Refining a nanobody against a LysR-family regulator

The target is a LysR-family regulatory helix-turn-helix protein from Actinomycetes, possibly just one domain of it.

Target sequence: MLDVTRLRVLDAVARLGSVTAAAKELHYTQPTASHHLARLEAETGARLLQRAGRRVRLTPAGQLLAGRAAEIIGRIDAAGNELAAHVGLTTGLVRLVLQRQLVCVW

Starting nanobody, numbered sequentially like the target: QVQLVESGGALVQPGGSLRLSCAASGFTSPIYYARWYRQAPGKEREWVAGMQVGRGVISYEDSVKGRFTISRDDARNTVYLQMNSLKPEDTAVYYCNVISDGEYWGQGTQVTVSS

Predicted starting complex, target first:
């Protein structure tokens, strides 16, 4: 089963080209970020990373999953933004109704 | 087919500015990540900046933070690297890289910062 925390690490690696840089951005230690990636490989049964000199590259499977991770994370963020907008409108509407009730009833 | 074409590399004095462009064409799948790399003479290619295109999440290598800005123009399917306060150590061939249905590289554009 795909884990969103592990997908966020893969997304950061895809964007930065380095596990160390991804860890720094996500406020993980490098071993913690590596653990998430190893767990993701174990859980999917796919090799997602490979060495390219001193740097890491995504395998073809890693590129596929990173692209899907980008879409999944984007949908999560959009849902959160939509909810925040809804809560703001609902909170504002409730405030207006309460003010109207206080004025109109009395 | 799929093409990435960099442009904008030039010779500039220290403290100068350049804007690099990477025009993408021929892609039938979304571009998920856009990245800039550079390779100085005798050195390995290094990551400079990266962007998750859909969400616009951007990250920079420490030595370029505050000086370089990655951006994109969706209408032109082009990624940019605005480079300000250039230093001699920024001298390199700059490469555009994208992740879409695969990983793709441009040909590179030379940036030289020298008095």
């Amino acid at each position: 089963m795909l884990d969103v925390t592990r997908l966020r690490v893969l997304d950061a690696v895809a964007r930065l080209g380095s596990v160390t840089a991804a860890a720094k951005e996500l406020h993980y230690t490098q071993p913690t970020a590596s653990h998430h990636l190893a767990r993701l490989e174990a859980e999917t049964g796919a090799r997602l990373l490979q060495r390219a000199g001193r740097r890491v590259r995504l395998t073809p499977a890693g590129q596929l999953l990173a692209g899907r991770a980008a879409e999944i994370i984007g949908r999560i963020d959009a849902a959160g933004n939509e909810l925040a907008a809804h809560v703001g409108l609902t909170t504002g509407l409730v405030r207006l109704v309460l003010q109207r009730q206080l004025v109109c009833v009395w | 087919q799929v093409q990435l074409v960099e442009s904008g590399g030039a010779l500039v004095q220290p403290g100068g500015s350049l804007r690099l462009s990477c025009a993408a064409s021929g892609f039938t799948s979304p571009i998920y990540y856009a990245r800039w790399y550079r390779q100085a003479p005798g050195k390995e290619r290094e990551w400079v900046a990266g962007m998750q295109v859909g969400r616009g999440v951007i990250s920079y290598e420490d030595s370029v933070k505050g000086r370089f800005t990655i951006s994109r123009d969706d209408a032109r399917n082009t990624v940019y690297l605005q480079m300000n306060s250039l230093k001699p150590e920024d001298t390199a061939v700059y490469y555009c890289n994208v992740i879409s249905d695969g990983e793709y590289w441009g040909q590179g554009t030379q940036v030289t910062v020298s008095s």

All structures are computed, and every verdict on binding comes from a prediction of the interface rather than a measurement.

Q: The first step makes M51I/R55T in the binder's CDR2. M51 grazes target R15, while binder R55 forms a salt bridge with target D11 and lies against I73 and G74, near the like-charged R8. What happens?

A: Predicted affinity is lower, so the starting design remains the baseline. No reliable pose emerges, and the two replacements cannot be judged separately.

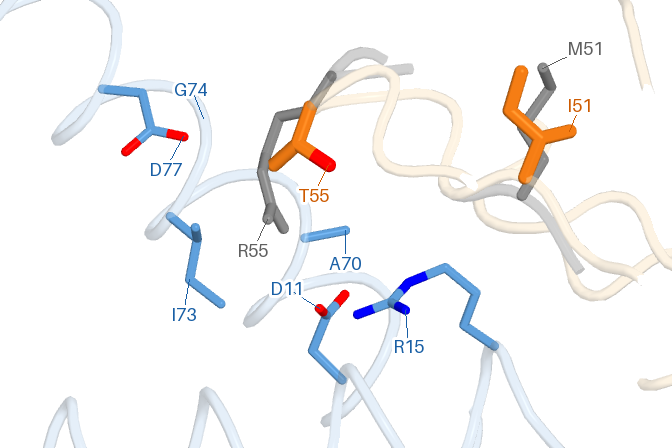
M51I/R55T laid onto the earlier pose near target D11, R15 and I73, with old side chains gray, new ones orange and target residues blue. Dashes in these pictures mark polar contacts in a single prediction; the discussion ignores those that don't recur across predictions.

Q: Binder G54, also in CDR2, has no steady contact with the target. How does G54V fare?

A: It is computed to be favorable and becomes the baseline. Valine lightly touches target A70, perhaps adding a little nonpolar contact where glycine offers none.

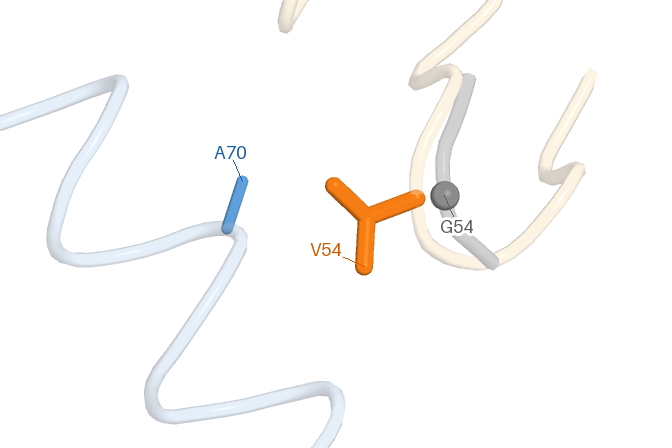
G54V beside target A70.

Q: In the binder's CDR3, I99 rests against target Q63 and G102 just brushes it. What does I99T/G102H do?

A: The modelled interface deteriorates sharply, with no dependable pose. Lost nonpolar packing or added bulk could be responsible, but neither is tested alone.

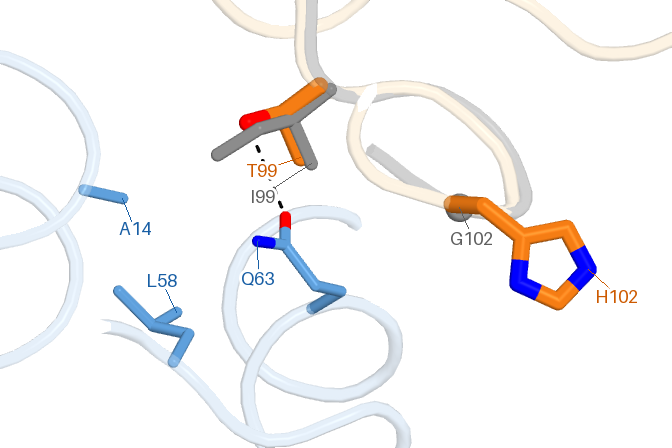
I99T/G102H with target A14, L58 and Q63.

Q: Binder E103, in CDR3, makes a salt bridge with target R57 and a backbone hydrogen bond to Q63. What about E103Y?

A: This comes out behind in the prediction, and the binder cannot be placed with confidence. Tyrosine lacks the negative charge, which probably matters opposite an arginine.

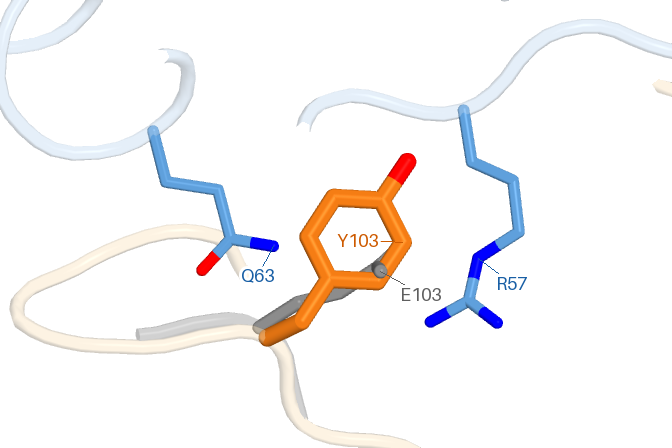
E103Y laid onto the earlier pose by target R57 and Q63.

Q: The binder's CDR2 residue Q52 packs against target A70 and hydrogen-bonds to its backbone. What follows from Q52N?

A: Predicted affinity is much higher, and this is the new baseline. N52 hydrogen-bonds to target D11 instead, while binder Y32 and V54 now pack against A70. The shorter amide seems to find an acidic partner while leaving the alanine to its neighbors.

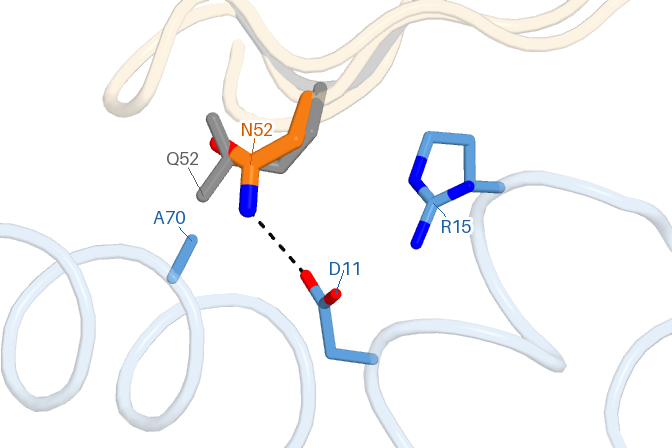
Q52N with target D11, R15 and A70.

Q: Binder S59, in CDR2, hydrogen-bonds to target R15 and E25 and touches L16. How does S59R compare?

A: It is computed to be strongly unfavorable. Arginine gains a salt bridge with E25 and still touches L16, but sits close to target R15. Repulsion and bulk likely outweigh the new pairing.

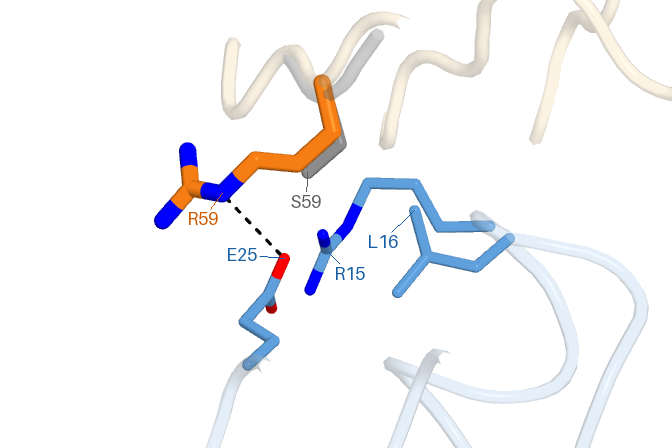
S59R among target R15, L16 and E25.

Q: Starting again from binder S59, with its bonds to target R15 and E25, what does S59T bring?

A: Predicted affinity is lower. Threonine keeps both hydrogen bonds and the L16 contact, so the contacts do not explain the loss. There may be little room for its extra methyl group.

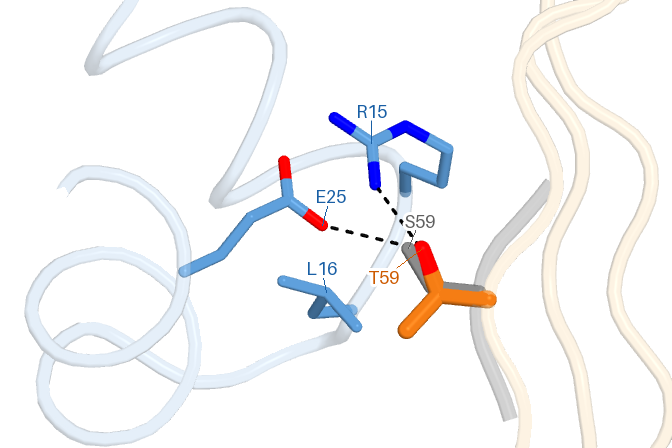
S59T among target R15, L16 and E25.

Q: Y33, in the binder's CDR1, hydrogen-bonds to target D11 and the A66 backbone, and packs against both along with A14, R15 and A70. What is the effect of Y33N?

A: The design falls far behind in the prediction. It takes a different pose, with N33 only skimming A70. A short amide presumably cannot fill the space the ring occupies.

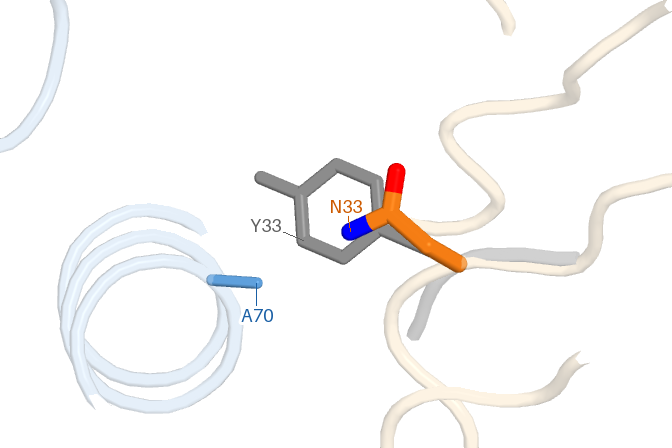
Y33N near target A70, with the old binder laid onto the new pose.

Q: Its CDR1 neighbor Y32 lies against target G67, A70 and E71 and hydrogen-bonds to R68 and E71, while binder Y33 reaches D11 and A66. What comes of Y32L/Y33R?

A: The pair is predicted to be very harmful, leaving no trustworthy pose. Removing both rings probably strips away much of the packing, though the share of each is unknown.

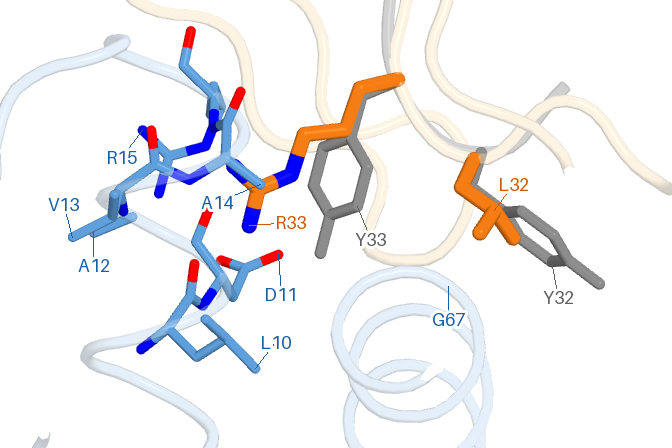
Y32L/Y33R laid onto the earlier pose near target D11, A14, R15 and G67.

Q: Binder Y33 and N52 each hydrogen-bond to target D11. How does the interface respond to Y33Q/N52I?

A: The modelled interface deteriorates greatly and the pose shifts. Q33 makes only glancing contact with target D11, R15 and A70, and I52 with D77. Binder Y32 leaves target G67, R68 and A70 for G74 and R75. Losing both bonds to D11 may let the binder slide along the helix.

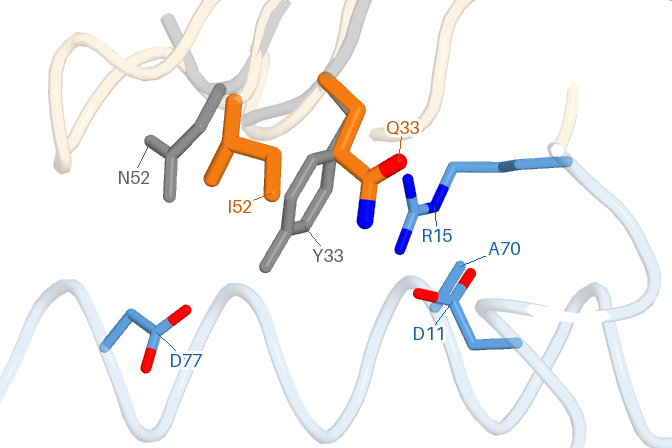
Y33Q/N52I with target D11, R15, A70 and D77, the old binder laid onto the new pose.

Q: Y33K puts a positive charge where the binder's tyrosine meets target D11. What is the result?

A: Predicted affinity is far lower. In a different pose, lysine barely reaches target D11, A70 and I73, and forms no salt bridge. A flexible charged chain appears to be a poor substitute for a broad ring.

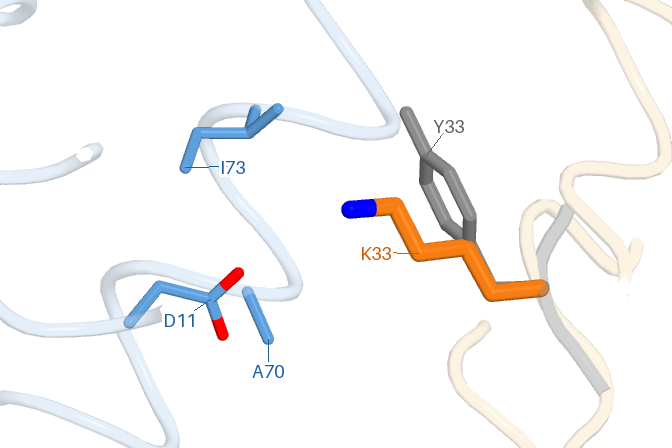
Y33K with target D11, A70 and I73, the old binder laid onto the new pose.

Q: Binder N52 bonds to target D11. Binder R55 now forms salt bridges with target D11 and D77 and packs on I73 and G74, close to the positive R8 and R15. How does N52R/R55S do?

A: It comes out behind in the prediction, in a different pose. R52 pairs with D11 and touches I73, while S55 grazes D77. Keeping a salt bridge to D11 is apparently not enough, although either replacement could cause the loss.

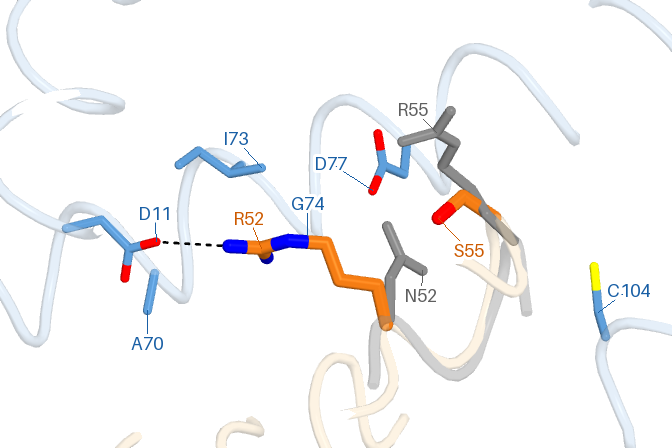
N52R/R55S with target D11, I73 and D77, the old binder laid onto the new pose.

Q: Binder Y32 covers target G67, A70 and E71 and bonds to R68 and E71. Where does Y32S lead?

A: It is computed to be highly unfavorable. Serine only brushes G67 and A70, and the hydrogen bonds disappear. Its hydroxyl probably lacks the reach the ring provides.

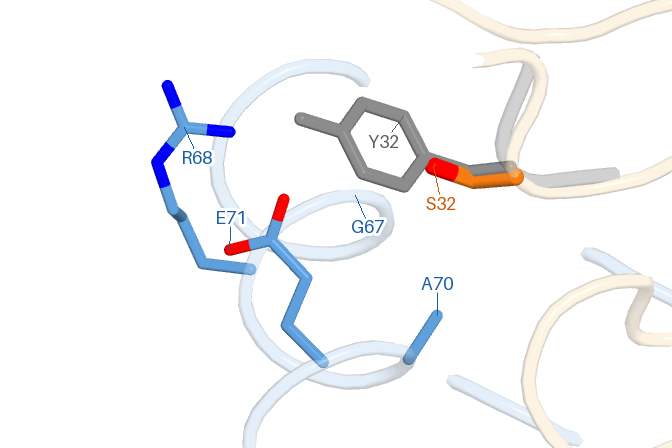
Y32S facing target G67, R68, A70 and E71.

Q: Binder R55 pairs with target D11 and D77 near R8 and R15, and binder G102 lightly touches target Q63. What does R55N/G102R change?

A: The modelled interface improves, and both replacements join the baseline. N55 hydrogen-bonds to D77, while R102 still only grazes Q63. A neutral amide may avoid repulsion from the target's arginines while keeping a polar link, but neither replacement can be credited alone.

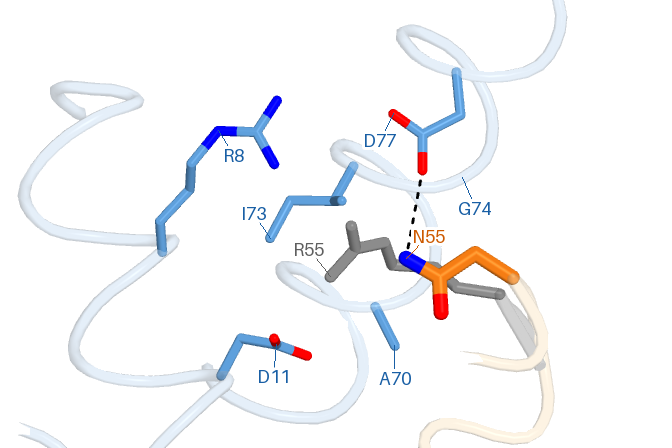
R55N with target R8, D11 and D77.

Q: Binder V54 packs against target A70. How does V54A turn out?

A: It is predicted to be harmful. Alanine makes only faint contact with A70 and G74, and new packing by binder W47, N52 and N55 does not compensate. As with glycine, the side chain seems too small to cover A70.

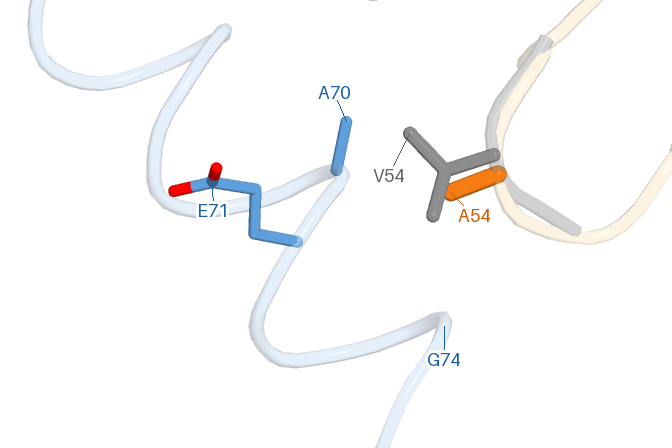
V54A near target A70, E71 and G74.

Q: Binder Y32 lies along target G67, A70 and E71, and G50 in CDR2 just touches target R15. What happens with Y32G/G50R?

A: Predicted affinity is much lower, and no convincing pose is found. Losing the ring could be sufficient, given Y32S, though an arginine near target R15 may also hurt.

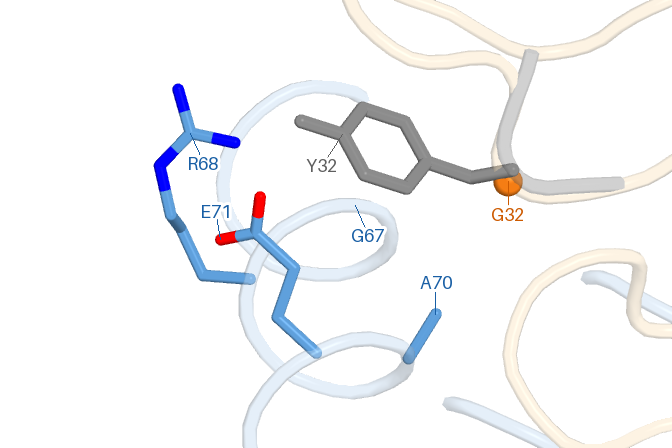
Y32G laid onto the earlier pose by target G67, R68, A70 and E71.

Q: Binder S59 links target R15 and E25. What does a negative charge do there, in S59D?

A: The replacement is computed to be unfavorable. Aspartate forms a salt bridge with R15 and still touches L16, but lies near E25. Between opposite charges, either sign probably attracts one neighbor and repels the other.

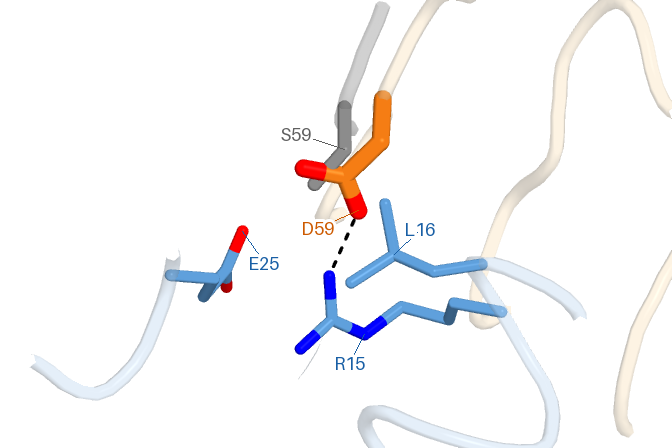
S59D among target R15, L16 and E25.

Q: Binder E103 still pairs with target R57 and bonds through its backbone to Q63. What is the outcome of E103V?

A: It comes out far behind in the prediction. The pose changes, with V103 against target G67 and E71 and its backbone bonded to E71. Together with E103Y, this suggests the salt bridge helps position CDR3.

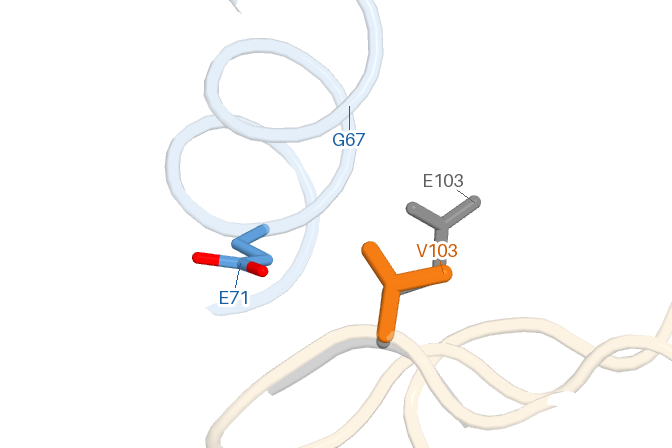
E103V with target G67 and E71, the old binder laid onto the new pose.

Q: Binder Y33 bonds to target D11 and A66 and packs against A14, R15 and A70. How does Y33D fare?

A: The modelled interface deteriorates severely. The binder sits differently and D33 has no steady target contact. Losing the ring is the likely cause, as with the other replacements here, perhaps compounded by repulsion from D11.

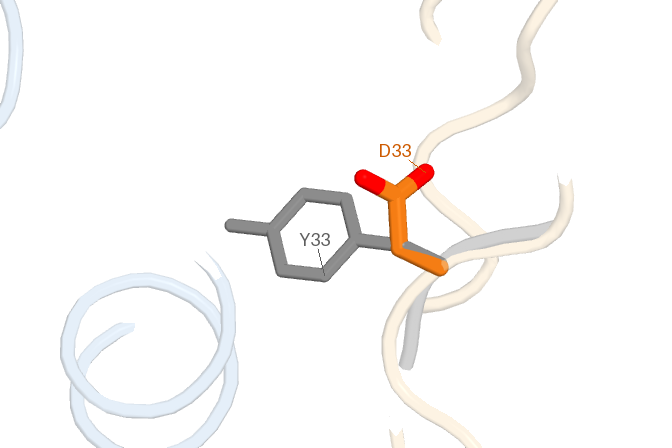
Y33D, with the old binder laid onto the new pose and no target residue close enough to draw.

The best design carries Q52N/G54V/R55N/G102R. It has a confidently predicted interface and comes out far ahead of the start in the prediction.

Final sequence: QVQLVESGGALVQPGGSLRLSCAASGFTSPIYYARWYRQAPGKEREWVAGMNVVNGVISYEDSVKGRFTISRDDARNTVYLQMNSLKPEDTAVYYCNVISDREYWGQGTQVTVSS

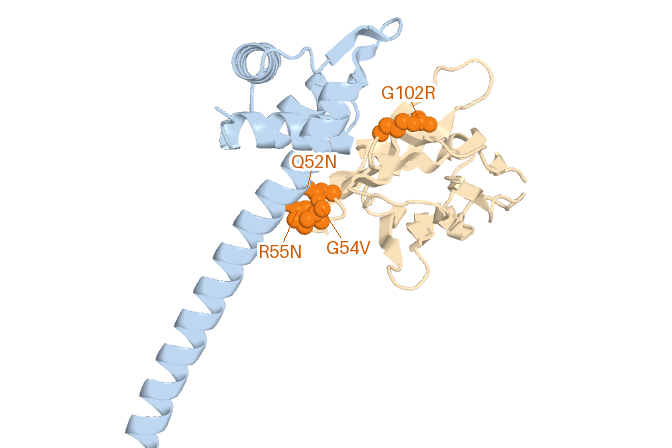
The final complex, with the target pale blue, the binder pale orange and the side chains that differ from the start as orange spheres.

For this target, the predictions favor tyrosines at binder positions 32 and 33, whose rings cover small helical residues such as target A14, G67 and A70 while reaching polar partners. In CDR2 they favor a short amide at 52 for target D11, valine over smaller residues at 54 for A70, and serine at 59 between R15 and E25. In CDR3 they favor glutamate at 103 opposite target R57. Binder N55, bonded to target D77, is supported only together with R102.

Binder R35, W47 and V57 also engage the target around R15, D62 pairs with target K24, and E44 and R45 meet target R55, but none of these is varied. Binder I99, against target A14 and Q63, is changed only in a pair.

The predictions argue against replacing either tyrosine, removing the acid at 103, or adding charge or bulk at 59. On a surface of such mixed charge, a new salt bridge is no guarantee of higher predicted affinity.